# Fitting a nanobody to the helices and loops of a bacterial monooxygenase

The site on this bacterial monooxygenase poses a mixed chemical problem. Nonpolar side chains lie beside exposed backbone groups and charges of both signs, so a binder must cover greasy surface while accommodating its polar neighbours. The binder here is a 125-residue nanobody. All structures and binding outcomes are computed rather than measured.

Target sequence: MTEGPTLLIFDFPARPPGGPEQVAALRALAKDIAAEPGLLWKIWTESAEEKRAGGVYLFRSRAAAEAYHARHAARLAKAGITEIEATYRDVNETLSRVTRAPLG

Starting nanobody: AVQLQASGGGFVQPGGSLRLSCAASGFTSSLVATGWFRQAPGKEREFVSAISLAYGMPYYADSVKGRFTISRDNSKNTVYLQMNSLRAEDTATYYCAALSDFYGSIFDPNDYNYWGQGTQVTVSS

Predicted complex (target, then binder):
């Protein structure tokens, strides 16, 4: 296991139709996540067909990802979402840069 | 500001049905959820159902699950609560409410920012 950037993948039940009103409803959350310590970026993910939503996050460290995981899962629970699949992956930085991944 | 107009209450026999409506107007772009709460005389206001605008998922209190259905008509900014198989215990004033704070709990009435006028539901033989 190598140290370095950590990818966190969240996936949970949702019905994300993706309209402008729903984006507006999440804007405050997006601004808060953008200020998360150690976060480099988040790609917001959704599947209306599978009724899933989530995100792919790149953190500078595993510790930063784990701290965010705990906080965000607690917030999602307040919103009624408790069945969260979370996956951690190390990043192969050399190969990812060849394919122009935004590692910072 | 947001105004909420609740309607559709009434008198019904046990086993009957009612459909409540909650129409939202004003500056609704900041809303993250719409919920229904109810209060019987001498009791605390309790969660009935909510629907998240952001996640689209409905939620129900255990006492109404399987009997009540919440839905939203985005084109009219209106949320509906279809109440089937009504029981005497469902008698209460029903309030619709809107949550504008994404950090608030959809289950906690104290976290909701906007409240409609109550509409009475009475279930009696």
């Amino acid at each position: 296991m190598t140290e370095g950037p950590t990818l966190l993948i969240f996936d949970f039940p949702a019905r994300p139709p993706g309209g402008p009103e729903q984006v507006a409803a999440l804007r405050a959350l997006a601004k808060d996540i953008a200020a998360e310590p150690g976060l480099l970026w988040k790609i917001w993910t959704e599947s209306a067909e599978e009724k899933r939503a989530g995100g792919v996050y790149l953190f500078r460290s595993r510790a930063a990802a784990e701290a965010y995981h705990a906080r965000h899962a607690a917030r999602l629970a307040k919103a009624g979402i408790t069945e969260i699949e979370a996956t951690y992956r190390d990043v192969n930085e050399t190969l990812s840069r060849v394919t122009r991944a935004p590692l910072g | 500001a947001v105004q909420l107009q609740a309607s559709g209450g009434g008198f019904v026999q046990p086993g009957g049905s009612l459909r409540l409506s909650c129409a939202a107007s004003g500056f609704t772009s900041s809303l993250v959820a719409t919920g229904w709460f109810r209060q019987a005389p001498g009791k605390e206001r309790e969660f009935v159902s909510a629907i998240s605008l952001a996640y689209g998922m409905p939620y129900y209190a255990d006492s109404v699950k399987g009997r009540f259905t919440i839905s939203r008509d985005n084109s009219k900014n209106t949320v509906y609560l279809q109440m089937n198989s009504l029981r005497a215990e469902d008698t209460a004033t029903y309030y619709c409410a809107a949550l504008s704070d994404f950090y608030g709990s959809i289950f906690d009435p104290n976290d909701y920012n906007y409240w409609g006028q109550g509409t009475q539901v009475t279930v009696s033989s």

Numbering is sequential along each chain. The starting nanobody, the current lead at the outset, engages through its CDR2 and CDR3 loops. Its Y55 packs against target F12, A14, L26, L76 and I81 and shares a backbone hydrogen bond with target R15.

## Design 1

Y to V at position 59 accompanies S to Q at position 105. Binder Y59 hydrogen-bonds to the target's A79 backbone and touches G80, while S105 rests against target K78. Weaker binding is computed for the pair. No reliable pose emerges, though valine's inability to make that hydrogen bond may contribute.

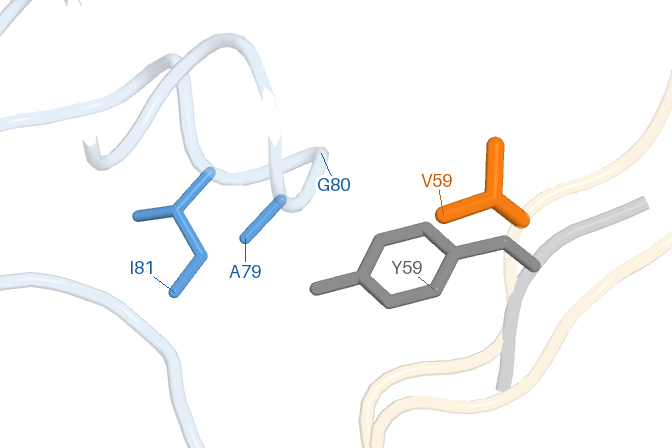
Y to V at position 59 near target A79, G80 and I81, with the old side chain gray, the new orange and target residues blue. These views use one predicted model apiece and draw its polar contacts as dashes; a bond that most other predictions lack is treated as absent in the text.

## Design 2

A to N at position 54 joins F to P at position 102. Both original residues touch target L26, and F102 also reaches L29. The predicted interaction suffers, and the binder's placement is uncertain. Both substitutions plausibly erode nonpolar packing against these leucines.

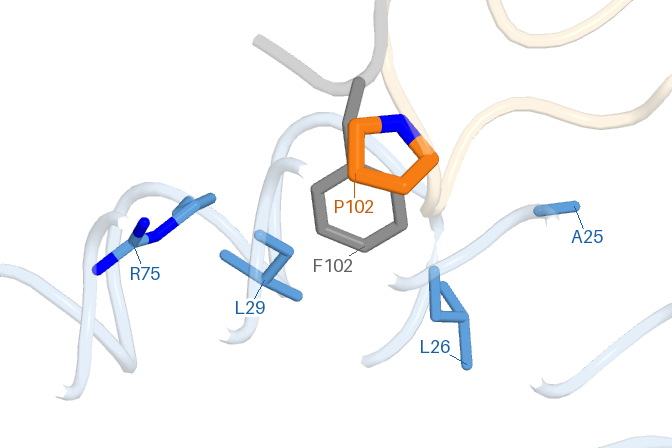
F to P at position 102, beside target L26 and L29.

## Design 3

I to E at position 106 comes with F to Y at position 107. In CDR3, I106 pairs backbones with target K78 and touches A79, while F107 covers target G80. Together the substitutions weaken modelled binding. The new contacts are unresolved, but a carboxylate may be poorly suited to packing against alanine.

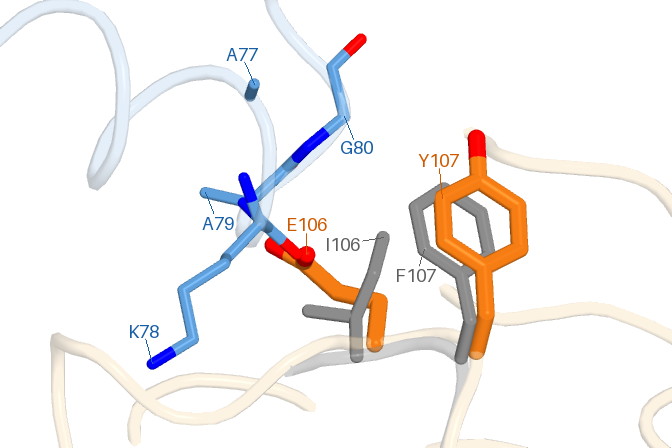
I to E at position 106 and F to Y at position 107, overlaid on the current lead's pose near target K78, A79 and G80.

## Design 4

CDR2 receives L to M at position 53 and M to Q at position 57. Binder L53 touches target A25 and hydrogen-bonds through its backbone to Q22; M57 lies against target A14 and R15. The calculation gives weaker binding and no dependable geometry. Altered nonpolar packing at either position could be responsible.

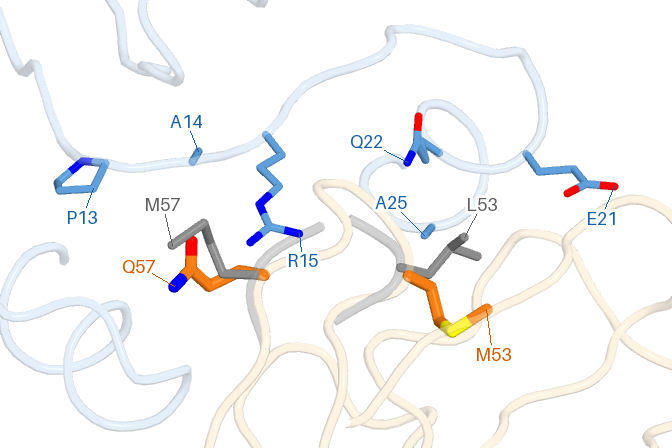
L to M at position 53 and M to Q at position 57, overlaid on the current lead's pose near target A14, R15, Q22 and A25.

## Design 5

M to L at position 57 and S to D at position 105 replace residues touching target A14 and R15, and K78, respectively. The modelled interaction deteriorates, leaving no settled pose. Aspartate might attract the lysine, but any such gain appears insufficient in this pairing.

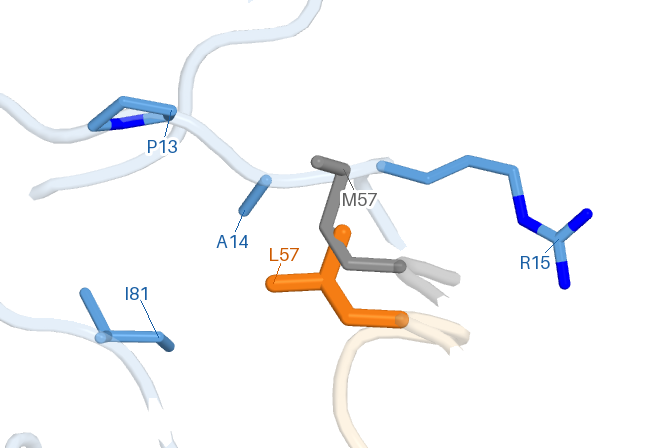
M to L at position 57, near target A14 and R15.

## Design 6

I to L at position 106 alters the side chain against target A79, while D to S at position 111 changes a CDR3 residue without persistent target contact. The pair is predicted to weaken binding. Without a trustworthy pose, the contacts offer no explanation.

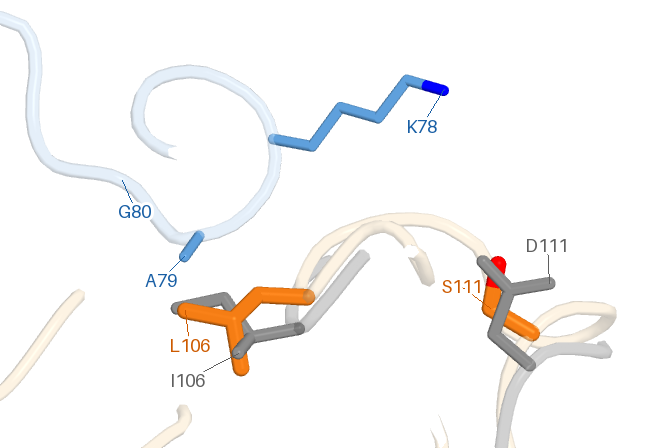
I to L at position 106 and D to S at position 111, with target K78, A79 and G80.

## Design 7

L to D at position 53 and F to W at position 102 replace residues resting on target A25, and on L26 and L29, respectively. Computed binding is weaker, and the arrangement is unclear. A charge beside nonpolar surface, or an oversized ring, might impair the fit.

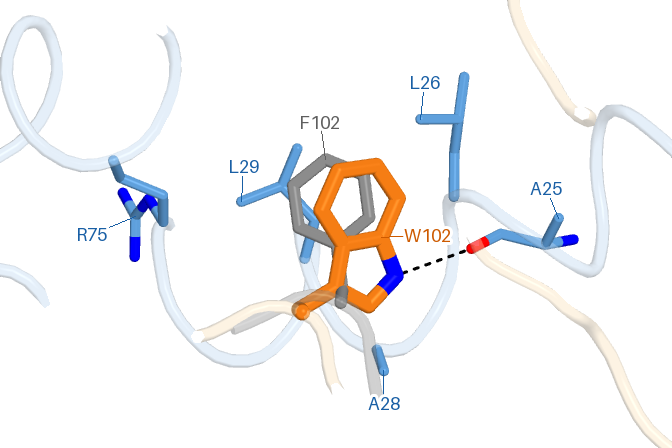
F to W at position 102, near target A25, L26 and L29.

## Design 8

P to T at position 58 accompanies F to P at position 102. Binder P58 grazes target R15, while F102 covers target L26 and L29. The interaction is expected to suffer. New contacts cannot be assigned, but proline at 102 removes an aromatic surface and may distort CDR3.

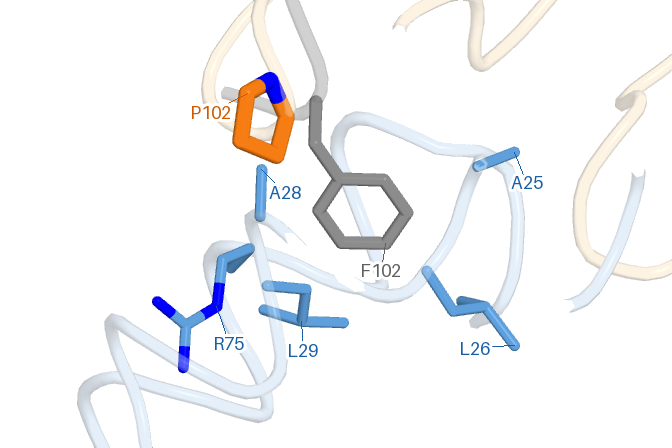
F to P at position 102, with target L26, A28 and L29.

## Design 9

G to R at position 56 joins M to I at position 57. Binder G56 only brushes target R15, whereas M57 packs against both A14 and R15. These substitutions reduce predicted binding and leave the pose undefined. Repulsion between arginines and the branched shape of isoleucine are both possible causes.

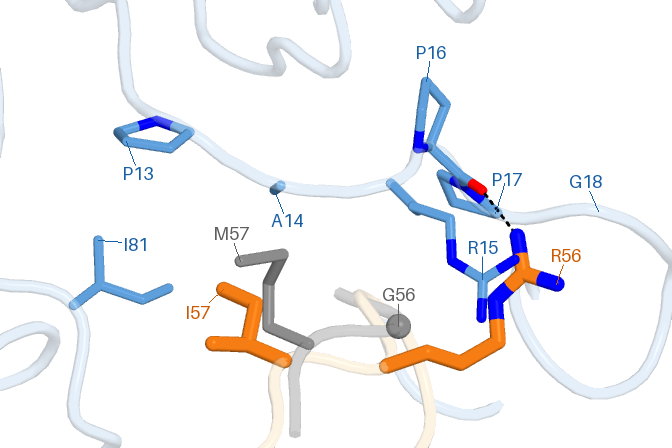
G to R at position 56 and M to I at position 57, beside target A14, R15 and P16.

## Design 10

The same neighbours of target R15 change again, through G to L at position 56 and M to Q at position 57. Weaker binding is computed, with no convincing placement. Every design that replaces M57 has fared poorly, which suggests that methionine fits well, although it never changes alone.

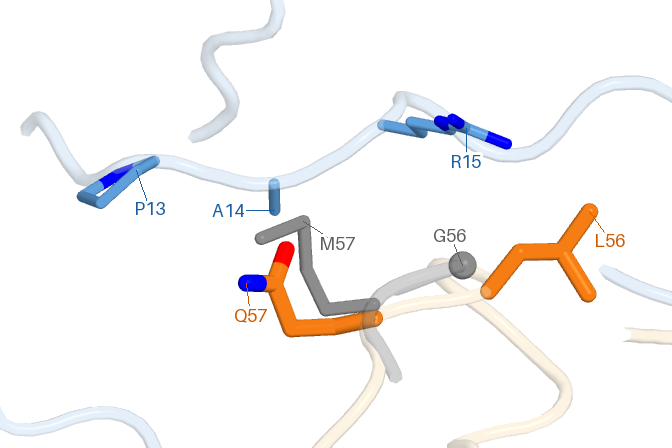
G to L at position 56 and M to Q at position 57, near target P13, A14 and R15.

## Design 11

L to R at position 53 and F to Y at position 102 alter residues contacting target Q22 and A25, and L26 and L29, respectively. The predicted interaction worsens. The complex is too uncertain to show whether the added charge or the added hydroxyl matters more.

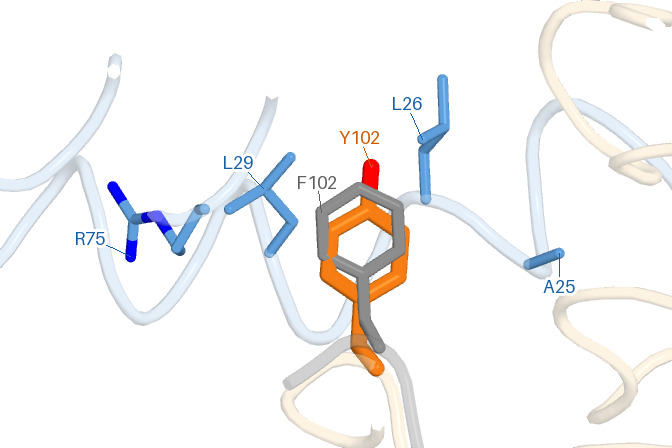
F to Y at position 102, near target L26, L29 and R75.

## Design 12

F to I at position 102 and I to V at position 106 shrink the side chains against target L26 and L29, and A79, respectively. The pair weakens modelled binding and yields no firm pose. Both replacements remain hydrophobic, so reach and shape probably matter too.

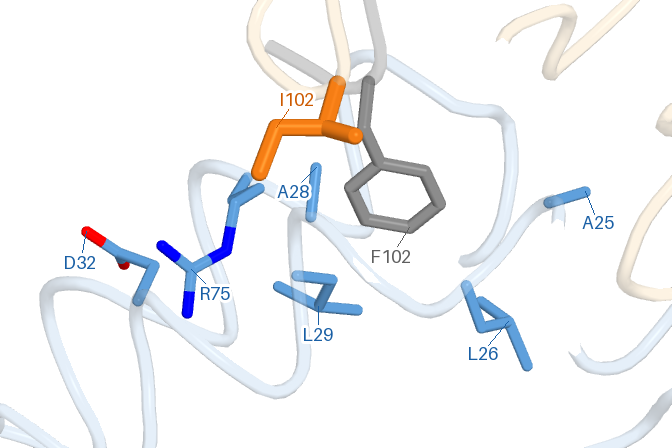
F to I at position 102, beside target L26, L29 and D32.

## Design 13

Y to W at position 59 comes with I to Q at position 106. Both original residues engage target A79, by a hydrogen bond and by packing, respectively. Binding is computed to fall. With the geometry unresolved, added bulk at 59 and added polarity at 106 remain equally plausible reasons.

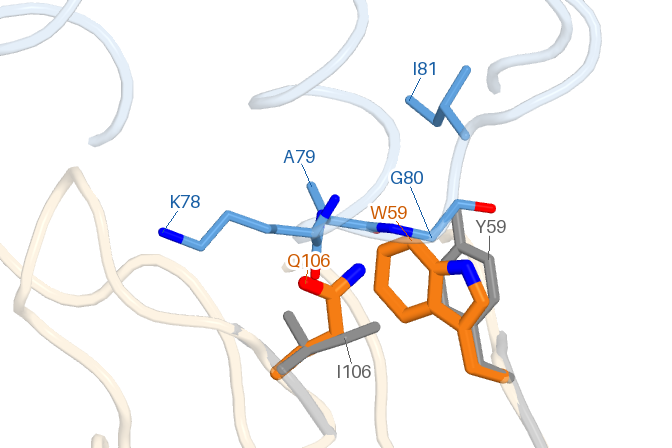
Y to W at position 59 and I to Q at position 106, overlaid on the current lead's pose near target K78, A79 and G80.

## Design 14

G to Q at position 56 and F to Y at position 107 change residues that skim target R15 and cover target G80, respectively. The predicted interaction is essentially unaffected, and the starting nanobody remains the current lead.

Binder Q56 now packs against R15 and Y107 keeps the G80 contact, but Y55 loses target I81. The gain and loss may roughly cancel.

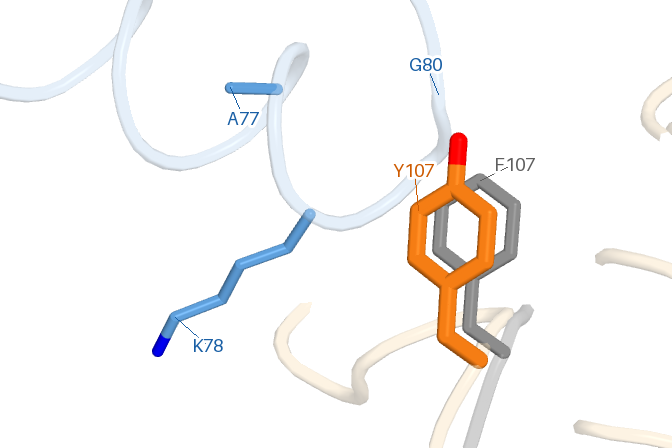
F to Y at position 107, near target A77, K78 and G80.

## Design 15

L to M at position 53, which contacts target Q22 and A25, accompanies F to Y at position 107, over target G80. The combination weakens predicted binding, and no clear pose results. Because Y107 is tolerated in design 14, suspicion falls on the methionine, though it is not tested alone.

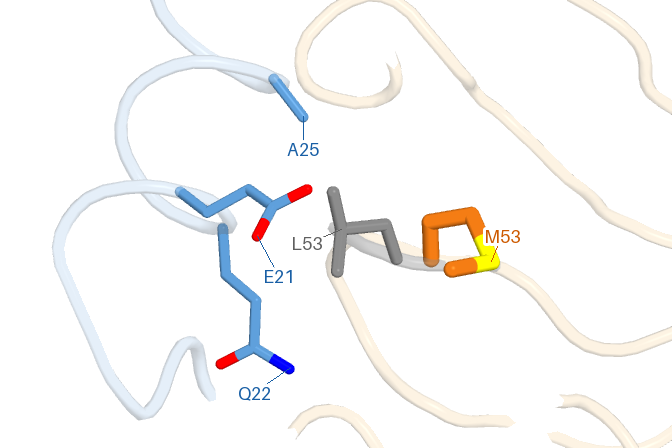
L to M at position 53, beside target E21, Q22 and A25.

## Design 16

Y to Q at position 59 joins F to Y at position 102. Binder Y59 hydrogen-bonds to the target's A79 backbone, and F102 lies on target L26 and L29. Tighter binding is computed, and both substitutions enter the current lead.

Binder Q59 hydrogen-bonds to the backbone of target G80 and packs against it. Y102 keeps target L29 but trades L26 for A28 and D32. A flexible amide may suit the exposed backbone, while tyrosine may suit the boundary between nonpolar and charged surface. Neither earns sole credit, and design 11 shows that Y102 does not guarantee a gain.

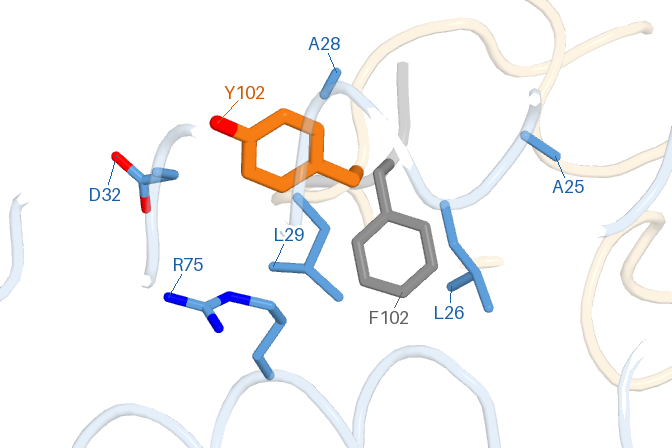
F to Y at position 102, with target A28, L29 and D32.

## Design 17

S to D at position 29 comes with Y to E at position 103. Binder S29, in CDR1, has no lasting target contact. Y103 hydrogen-bonds to target D32 and, through its backbone, to K78. The predicted interaction benefits greatly, and this design becomes the current lead.

Binder E103 keeps the backbone bond, packs against target R75 and forms a salt bridge with it, although it also sits near the like-charged D32. Binder D29 only grazes target A24 and A25. Elsewhere, binder A54 gains a backbone hydrogen bond to target Q22, and Y55 shifts its packing, gaining target A79 and losing A14. The salt bridge plausibly outweighs the repulsion, but the two substitutions' effects cannot be separated.

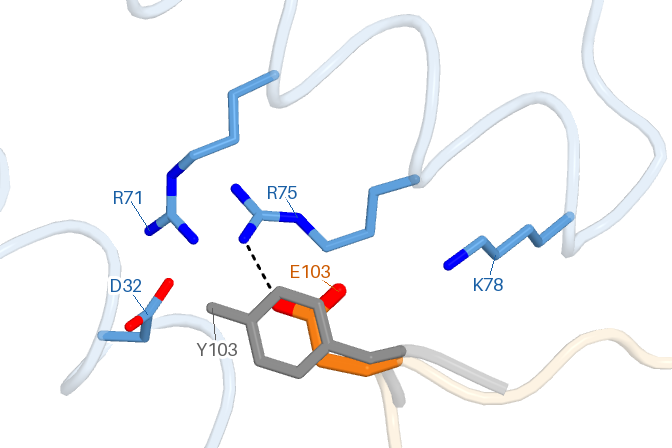
Y to E at position 103, among target D32, R71, R75 and K78.

## Design 18

Y to S at position 102 accompanies E to F at position 103. In the current lead, Y102 touches target A28, L29, D32 and R75, and E103 pairs with R75. These substitutions sharply weaken predicted binding, and neither is kept.

Binder S102 scarcely reaches target A25 and A28. F103 lies against D32 and R75 but cannot form a salt bridge. Binder A54 also loses its bond to target Q22, and Y55 loses target L76 and A79 while regaining A14. Removing the ring at 102 and the charge pair together probably explains much of the decline.

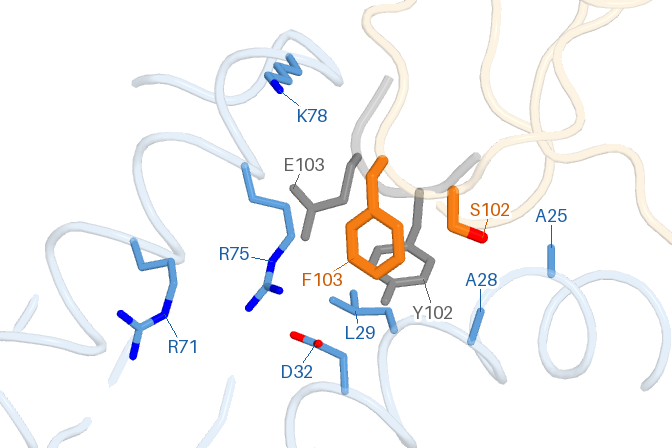
Y to S at position 102 and E to F at position 103, near target A25, A28, D32 and R75.

## What the target asks of a binder

Design 17 is the best overall, with a confidently modelled interface and far better predicted binding than the start. It carries S to D at position 29, Y to Q at position 59, F to Y at position 102 and Y to E at position 103.

Final sequence: AVQLQASGGGFVQPGGSLRLSCAASGFTDSLVATGWFRQAPGKEREFVSAISLAYGMPQYADSVKGRFTISRDNSKNTVYLQMNSLRAEDTATYYCAALSDYEGSIFDPNDYNYWGQGTQVTVSS

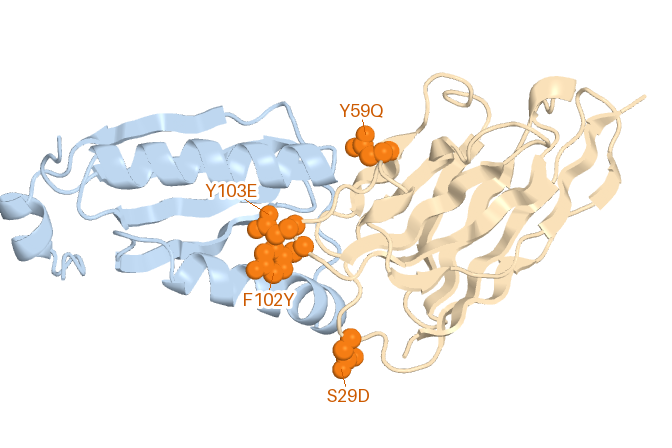
The final complex, with the target pale blue, the binder pale orange and side chains that differ from the start as orange spheres.

In CDR2, the predictions favor an aromatic Y55 among target F12, L26, L76, A79 and I81, although that position is never varied. Around it they favor leucine at 53, a small A54 against target L26, methionine at 57 along target A14 and R15, and glutamine at 59 bonding to the target's G80 backbone.

In CDR3, they favor tyrosine at 102 across target A28, L29 and D32, and an acid at 103 facing target R75. A small S105, a nonpolar I106 and an aromatic residue at 107 follow target K78 to G80, with backbone hydrogen bonds from 103 and 106 to K78.

The predictions discourage charge at binder position 53, loss of the aromatic ring at 102, and even conservative replacement of M57 or I106. Because every design changes two residues, these preferences are inferences from pairs.